# Design review: an antibody Fv against the transcriptional activator HlyU

Target, bacterial HlyU: MSFLKSLFGGRKPAEDRPPAETGRIEHNGFVIIARPYKVGGEYQTAGLITREIGGVLREHGFVRAERHGTLEAAGDYSLTKGRQIVDQLGERLFD

Starting Fv, numbered sequentially along each chain: VH: QVQLVQSGAEVKKPGSSVKVSCKASGYDLSDYLTSWVRQAPGQGLEYLGYIFTAMALRNYNEKFKGRVTITADKSTSTAYMELSSLRSEDTAVYYCARDFNFIDDPESEYVWGQGTMVTVSS VL: DVVMTQSPLSLPVTLGQPASISCRSSQSLVNDDGNNLLNWFQQRPGQSPRRLIYKASNRDSGVPDRFSGSGSGTDFTLKISRVEAEDVGVYYCMQSFRFLSTFGQGTKLEIK

Predicted structure:
Amino acid sequence: MSFLKSLFGGRKPAEDRPPAETGRIEHNGFVIIARPYKVGGEYQTAGLITREIGGVLREHGFVRAERHGTLEAAGDYSLTKGRQIVDQLGERLFD
Amino acid sequence: QVQLVQSGAEVKKPGSSVKVSCKASGYDLSDYLTSWVRQAPGQGLEYLGYIFTAMALRNYNEKFKGRVTITADKSTSTAYMELSSLRSEDTAVYYCARDFNFIDDPESEYVWGQGTMVTVSS
Amino acid sequence: DVVMTQSPLSLPVTLGQPASISCRSSQSLVNDDGNNLLNWFQQRPGQSPRRLIYKASNRDSGVPDRFSGSGSGTDFTLKISRVEAEDVGVYYCMQSFRFLSTFGQGTKLEIK
Repeated sequence: MSFLKSLFGGRKPAEDRPPAETGRIEHNGFVIIARPYKVGGEYQTAGLITREIGGVLREHGFVRAERHGTLEAAGDYSLTKGRQIVDQLGERLFD
Repeated sequence: QVQLVQSGAEVKKPGSSVKVSCKASGYDLSDYLTSWVRQAPGQGLEYLGYIFTAMALRNYNEKFKGRVTITADKSTSTAYMELSSLRSEDTAVYYCARDFNFIDDPESEYVWGQGTMVTVSS
Repeated sequence: DVVMTQSPLSLPVTLGQPASISCRSSQSLVNDDGNNLLNWFQQRPGQSPRRLIYKASNRDSGVPDRFSGSGSGTDFTLKISRVEAEDVGVYYCMQSFRFLSTFGQGTKLEIK
């Protein structure tokens, strides 16, 4: 079977692609990934927090209200916010 | 003016599929969650899942996983919910909604479509 | 799943009197910034739901000030200070803290 057939055989095609990762850190056993995205000339605070639990990668996406004038500022803030989420929620993040 | 307009009512046979459309206007569909919720006659609200194209995220209620597919077309500003292998208990009004569960923006509207009645009868 | 439990499920109220609806969650709805991610919706007969309250206590735009939300953590309340005829309908709480978003069973408000 060709790779094109495997892309469409029995699964839904992807509709979009995620924003570019601007940075990532490990914090307390979680991986925090910054993925700010552009809205109206600014960049939205956004990212993912992941952890492997029982052999399964668990993911938690986050978006917050803060917008920034540069991609770098949004990326840095997204990592900071991700750390805050992990600090406040810990294991509850994936319950 | 934020508005969600859904496709019209449908009558379906058991075992078939339905695809409900939700046309968004007044905002960029990509920037918010589009959620799908249903309500069987005389019953409460039941969450089906969402799509959030800005983050390339989608998720489904496990009760419906395998039967529910949620998609969006950015070029037409339209979200879709498809429910396959229909059963009589899938008879319900299906709503789309603009949701901002991930965005802490108190001025943002939470907006519902008008609902689409899907009747499944043999 | 986060289970949302409303009480009462049926609420007959005399016109002009107060009404109170309780919503309890099976786990805390407090997020990382201290906000309670609890919403209240009103569904009038034959209509789509309409958001009344977000973040437990903030009224949405255009919602009359006779509606108020309170509570934190796992216990939340919607109050109507003076019930009016147009308040007839079903009221739902919904948590938006954790996927899957979940609703309470609904509270049907009627004028007796």

All structures here, and all gains, losses and ties in binding, were computed rather than measured.

## The heavy-chain loops and the target strands

The first variant combined heavy-chain p.Asn101Pro and p.Phe102Asn. Asn101 had no stable partner, while Phe102 rested on target Val63. Grafting the pair onto the starting Fv improved its predicted grip, and the result became the working design. Pro101 grazed target Val63, and Asn102 made a backbone hydrogen bond with target Arg64. The pose shifted, adding a backbone bond between heavy-chain Met55 and target Arg35. Proline may have stiffened the loop usefully, though neither substitution was tested alone.

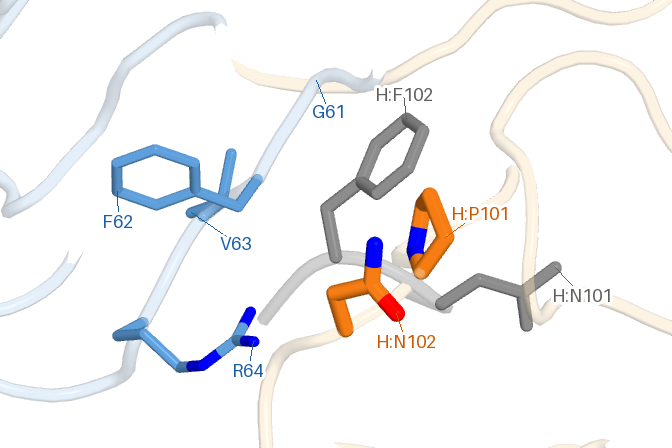
Heavy-chain p.Asn101Pro and p.Phe102Asn by target Val63 and Arg64, with old side chains gray, new ones orange and target residues blue. Only one of the repeated predictions is pictured each time, with dashes for its possible hydrogen bonds; a bond that most other predictions lack is treated as absent in the text.

Heavy-chain p.Asp31Lys and light-chain p.Asn31Asp replaced residues that touched target Tyr37 and hydrogen-bonded to target Arg64, respectively. Due to these substitutions, the modelled interaction was badly undermined. Lys31 bonded to the backbone of target Lys38, but the new Asp31 only brushed target Gln88. Losing the Arg64 bond in a shifted pose may have contributed.

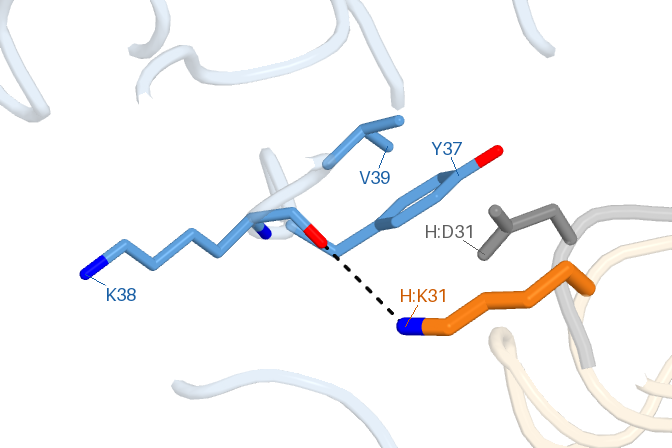
Heavy-chain p.Asp31Lys near target Tyr37, Lys38 and Val39.

Heavy-chain p.Ala54Trp came with light-chain p.Phe99Asn. Ala54 lay against target Tyr37, and Phe99 covered target Gly61 and Phe62. Relative to the working design, this was predicted to be a much poorer binder. Trp54 reached target Pro19 as well as Tyr37, while Asn99 bonded to target His60. Glycine leaves a strand open to a flat ring, so removing that cover was plausibly costly.

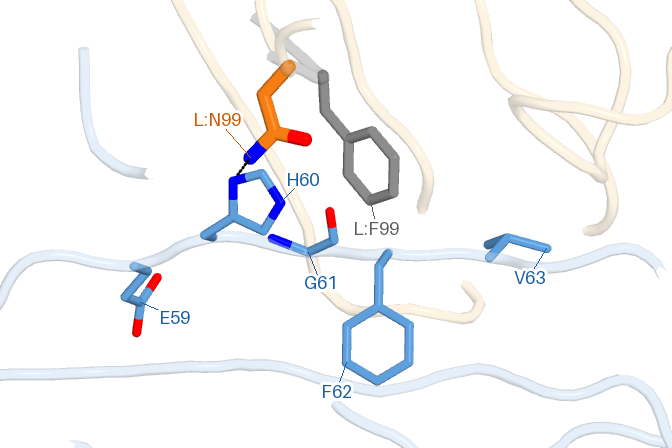
Light-chain p.Phe99Asn beside target His60, Gly61 and Phe62.

Heavy-chain p.Arg58Lys and light-chain p.Phe99Trp altered a salt-bridge partner of target Asp16 and the same ring over target Gly61 and Phe62. In this variant, computed binding was about as strong as in the working design, which was retained. Lys58 lost the bridge, while Trp99 extended to target Val63. The effects may have cancelled, or both been small.

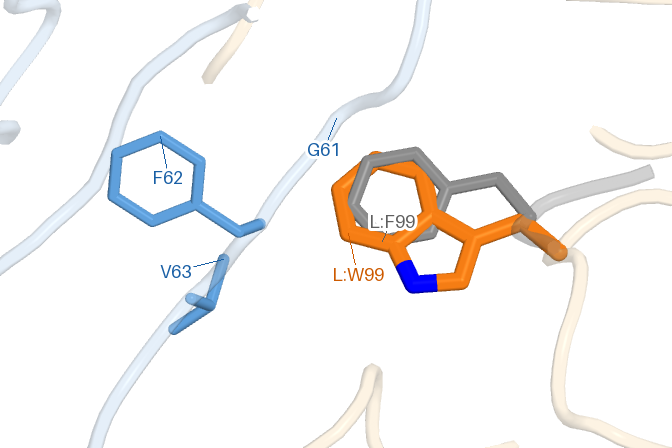
Light-chain p.Phe99Trp beside target Gly61, Phe62 and Val63.

Heavy-chain p.Pro101Phe and p.Asn102Val replaced the residues that grazed target Val63 and bonded to target Arg64. The computed verdict was strongly detrimental. Phe101 merely skimmed the strand, and Val102 touched Arg64 without the hydrogen bond. The pose moved, suggesting that loop shape mattered more than added hydrophobic bulk.

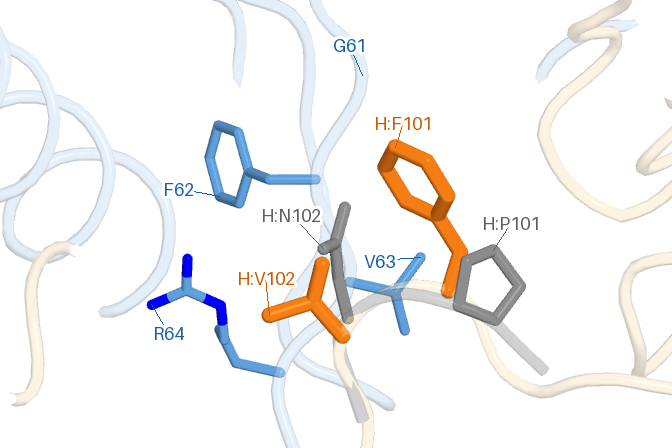
Heavy-chain p.Pro101Phe and p.Asn102Val along target Gly61 to Arg64.

Heavy-chain p.Pro101Leu and p.Ile103Asp joined light-chain p.Phe97Trp and p.Phe99Asn. Pro101 had grazed target Val63, and Ile103 spanned target Val63 to Ala65. Phe97 had met target His60 and Leu89, and Phe99 target Gly61 and Phe62. Following these substitutions, predicted binding was reduced. In a shifted pose, Leu101 covered target Gly61 to Val63 and Trp97 met target Ile85 and Leu89. Asp103 kept little contact, and Asn99 turned to the backbone of target Asp95. The polar replacements may have cost more packing than the others supplied.

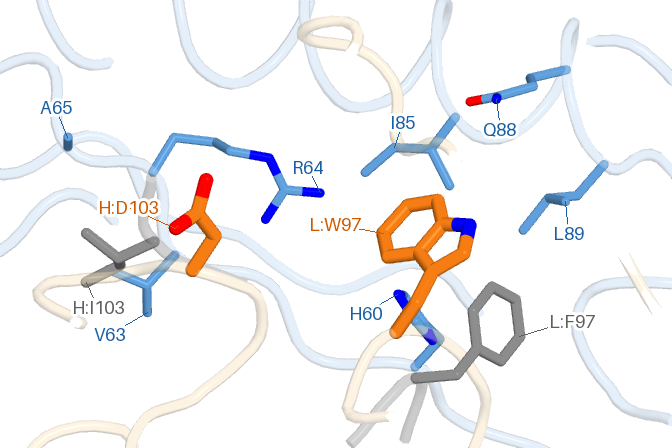
Light-chain p.Phe97Trp and heavy-chain p.Ile103Asp with target His60, Val63 to Ala65, Ile85 and Leu89.

## The Tyr37 patch and the light-chain rings

Heavy-chain p.Met55Ile was paired with heavy-chain p.Asp104Gly. Besides its backbone bond to target Arg35, Met55 nestled against target Tyr37, Ala46 and Gly47; Asp104 hardly reached target Ala65. Grafting these onto the working design greatly loosened its predicted grip. No reliable pose emerged, so contacts could not explain the loss. A branched side chain may have fitted poorly, or glycine may have slackened its loop.

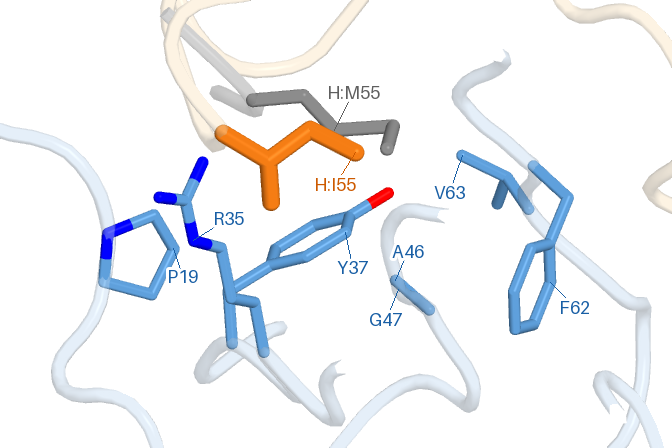
Heavy-chain p.Met55Ile with target Tyr37, Ala46 and Gly47.

Heavy-chain p.Met55Gln changed that methionine alongside light-chain p.Leu29Asp, p.Asp32Tyr and p.Phe97Tyr. Leu29 had brushed target Arg92, Asp32 formed salt bridges with target Arg64 and Lys81, and Phe97 touched target His60 and Leu89. Due to this set, the modelled interaction was severely weakened. Gln55 bonded to target Arg35 but left the Tyr37 patch, and Asp29 had no lasting contact. Tyr97 kept only Leu89, while Tyr32 lay on target Arg64 and Ile85. Since light-chain Asp33 took over both salt bridges, lost nonpolar packing seemed the likelier cause.

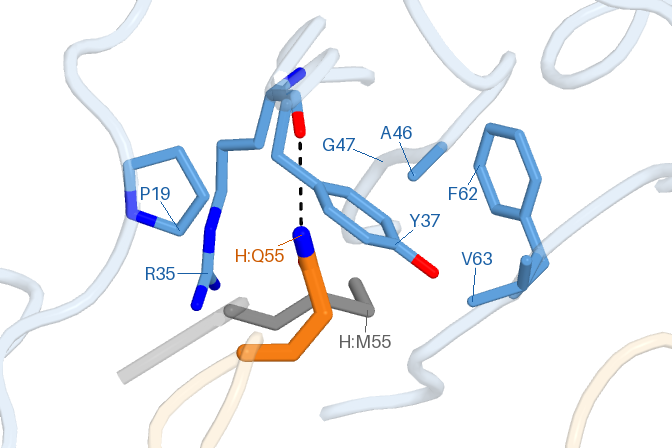
Heavy-chain p.Met55Gln near target Pro19, Arg35 and Tyr37.

Heavy-chain p.Ala54Tyr and light-chain p.Phe99Thr revisited the alanine on target Tyr37 and the ring on target Gly61 and Phe62. Relative to the working design, they made a far poorer predicted binder, which could not be placed with confidence. Enlarging position 54 again coincided with removing the ring at 99, so crowding and lost packing remained inseparable explanations.

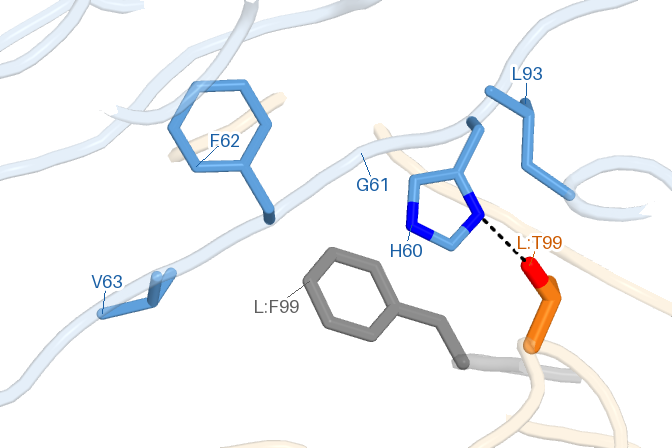
Light-chain p.Phe99Thr with target Gly61, Phe62 and Val63.

Light-chain p.Gln27His and p.Phe97Gln replaced a glutamine bonded to the backbone of target Asp95 and the ring against target His60 and Leu89. In this variant, computed binding was far weaker than in the working design. With no trustworthy pose, the loss of a hydrophobic partner for Leu89 was only a possible cause.

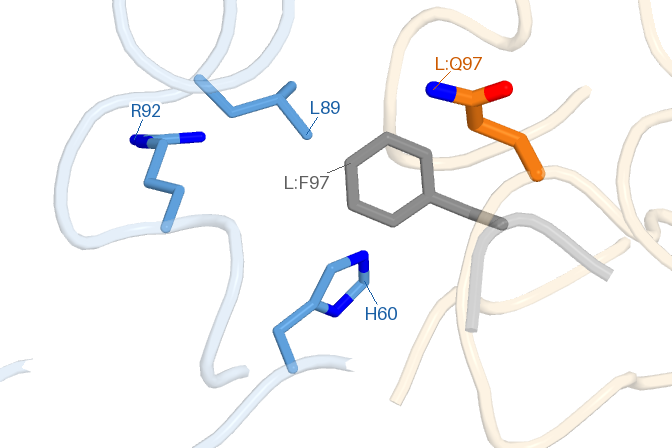
Light-chain p.Phe97Gln with target His60, Leu89 and Arg92.

## The target helix and Arg64

Light-chain p.Asn31Tyr and p.Phe99Trp changed the asparagine bonded to target Arg64 and the ring over target Gly61 and Phe62. The predicted verdict was beneficial, and both entered the working design. Tyr31 hydrogen-bonded to target His60 and lay against it and target Ile85 and Leu89, while Trp99 added target Val63. Tyrosine probably suited this junction of strand and helix by offering both a ring and a hydroxyl. The earlier tie involving Trp99 pointed toward Tyr31, without isolating it.

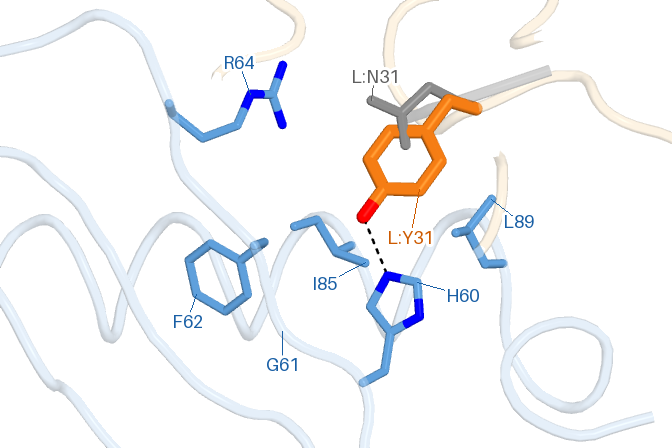
Light-chain p.Asn31Tyr among target His60, Ile85 and Leu89.

Heavy-chain p.Pro101Asp and p.Asn102Tyr accompanied light-chain p.Tyr31Asp and p.Trp99Phe. The light-chain pair held the contacts just described; Pro101 and Asn102 both touched target Val63, with Asn102 also bonded to the backbone of target Ala65. Following these substitutions, expected binding was sharply reduced. Tyr102 spanned target Val63 to Ala65, but both aspartates were largely disengaged, and Phe99 moved to target Phe3 as the pose changed. Charged groups probably suited these nonpolar surfaces poorly.

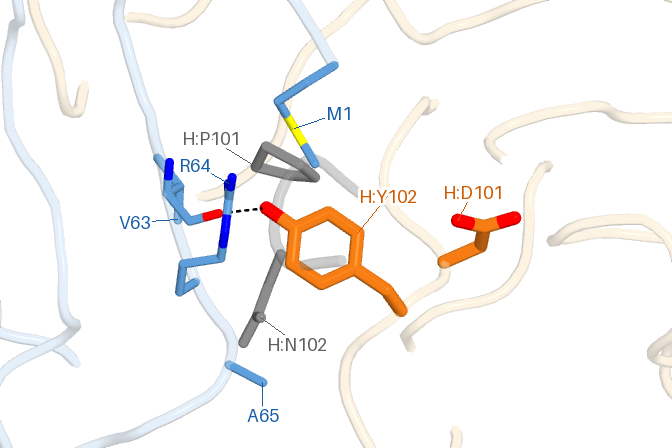
Heavy-chain p.Pro101Asp and p.Asn102Tyr near target Val63 to Ala65, with the earlier binder overlaid on the new pose.

Heavy-chain p.Ile103Pro and p.Glu107Gly came with light-chain p.Asp32Phe and p.Asp33Glu. Ile103 leaned on target Arg64, Asp33 grazed it, and Glu107 had no regular partner. Asp32 formed a salt bridge with Arg64 and touched target Ile85 and Gln88. Grafting on the set tightened the predicted grip, and all four were carried forward. Phe32 lay across target Arg64, Gln84, Ile85 and Gln88, and Glu33 made a backbone hydrogen bond with Gln88. The ring's packing may have outweighed the lost bridge. Pro103 and Gly107 made no stable contact but could have reshaped their loop.

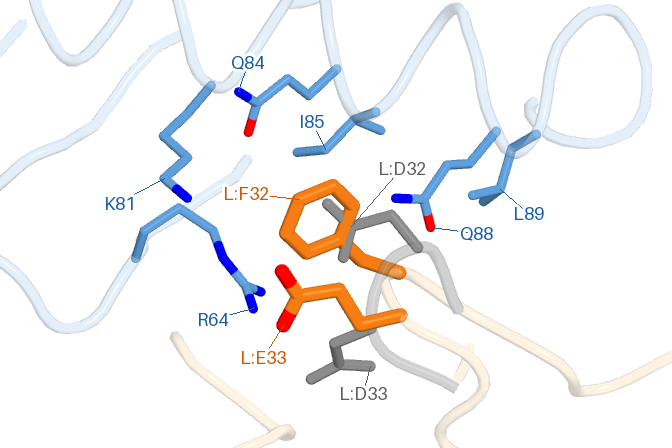
Light-chain p.Asp32Phe and p.Asp33Glu by target Arg64, Gln84, Ile85 and Gln88.

Heavy-chain p.Asp31Leu and p.Ala56Gly joined light-chain p.Phe32Tyr and p.Arg98Lys. In that order, the old residues had contacted the target at Val39, at Asp16 to Pro18, at Arg64 and the helix, and at the Leu93 backbone. Due to these substitutions, the computed interaction was undermined. Leu31 added target Tyr37 and Lys98 switched to target Asp95, but Gly56 only skimmed its site and Tyr32 lost target Gln84. Thinner packing at those two positions may have been responsible.

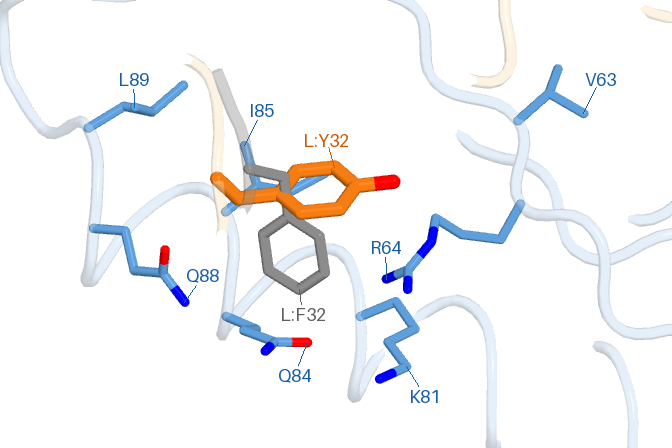
Light-chain p.Phe32Tyr by target Arg64, Gln84, Ile85 and Gln88.

Heavy-chain p.Asn102Phe and light-chain p.Phe32Asp, p.Glu33Asp and p.Trp99Phe restored starting residues. Asn102 had bonded to target Arg64, Phe32 and Glu33 engaged the helix, and Trp99 covered target Gly61 to Val63. Relative to the working design, the reversions made a much poorer predicted binder. Both phenylalanines still lay against the target and Asp32 regained its Arg64 salt bridge, but the hydrogen bonds from positions 102 and 33 vanished. The bridge apparently could not replace those bonds and the ring at 32.

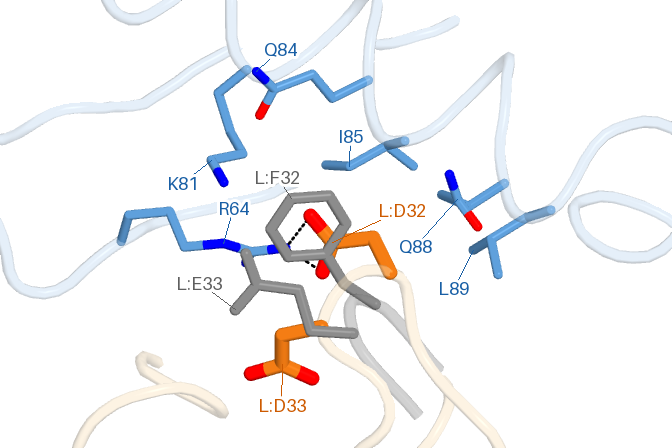
Light-chain p.Phe32Asp and p.Glu33Asp by target Arg64, Ile85 and Gln88.

## The whole interface

The best design carried heavy-chain p.Asn101Pro, p.Phe102Asn, p.Ile103Pro and p.Glu107Gly, with light-chain p.Asn31Tyr, p.Asp32Phe, p.Asp33Glu and p.Phe99Trp. It was predicted to bind far better than the starting Fv, through a confidently modelled interface.

Its sequence: VH: QVQLVQSGAEVKKPGSSVKVSCKASGYDLSDYLTSWVRQAPGQGLEYLGYIFTAMALRNYNEKFKGRVTITADKSTSTAYMELSSLRSEDTAVYYCARDFPNPDDPGSEYVWGQGTMVTVSS VL: DVVMTQSPLSLPVTLGQPASISCRSSQSLVYFEGNNLLNWFQQRPGQSPRRLIYKASNRDSGVPDRFSGSGSGTDFTLKISRVEAEDVGVYYCMQSFRWLSTFGQGTKLEIK

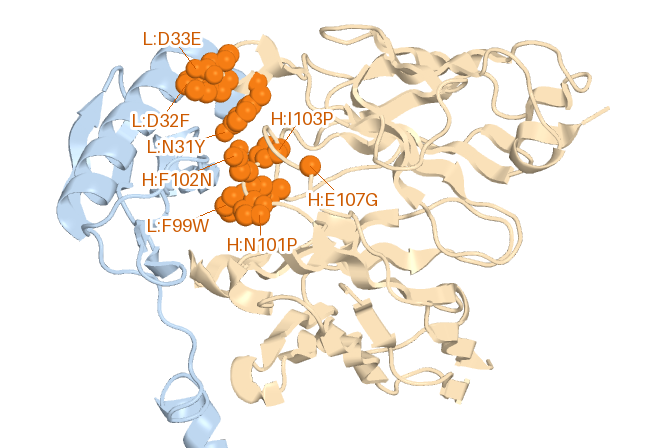
The final complex, with the target pale blue, the binder pale orange and substituted side chains as orange spheres.

The predictions favored aromatic light-chain contacts: Tyr31 at target His60 and Leu89, Phe32 between target Arg64 and the helix, Phe97 on target Leu89, and Trp or Phe at 99 over target Gly61 to Val63. In the heavy chain, they favored small Ala54 and flexible, nonpolar Met55 at target Tyr37, Ala56 along target Asp16 to Pro18, and Pro101 with polar Asn102 at target Val63 and Arg64. Heavy-chain Arg58 and Asp104 supplied salt bridges to target Asp16 and Arg64, respectively.

They disfavored variants with aspartate at light-chain 31, polar nonaromatic residues at light-chain 97 or 99, large rings at heavy-chain 54, or replacements for heavy-chain Met55, Pro101 or Asn102. Because every variant combined substitutions, each preference for a single position remained an inference.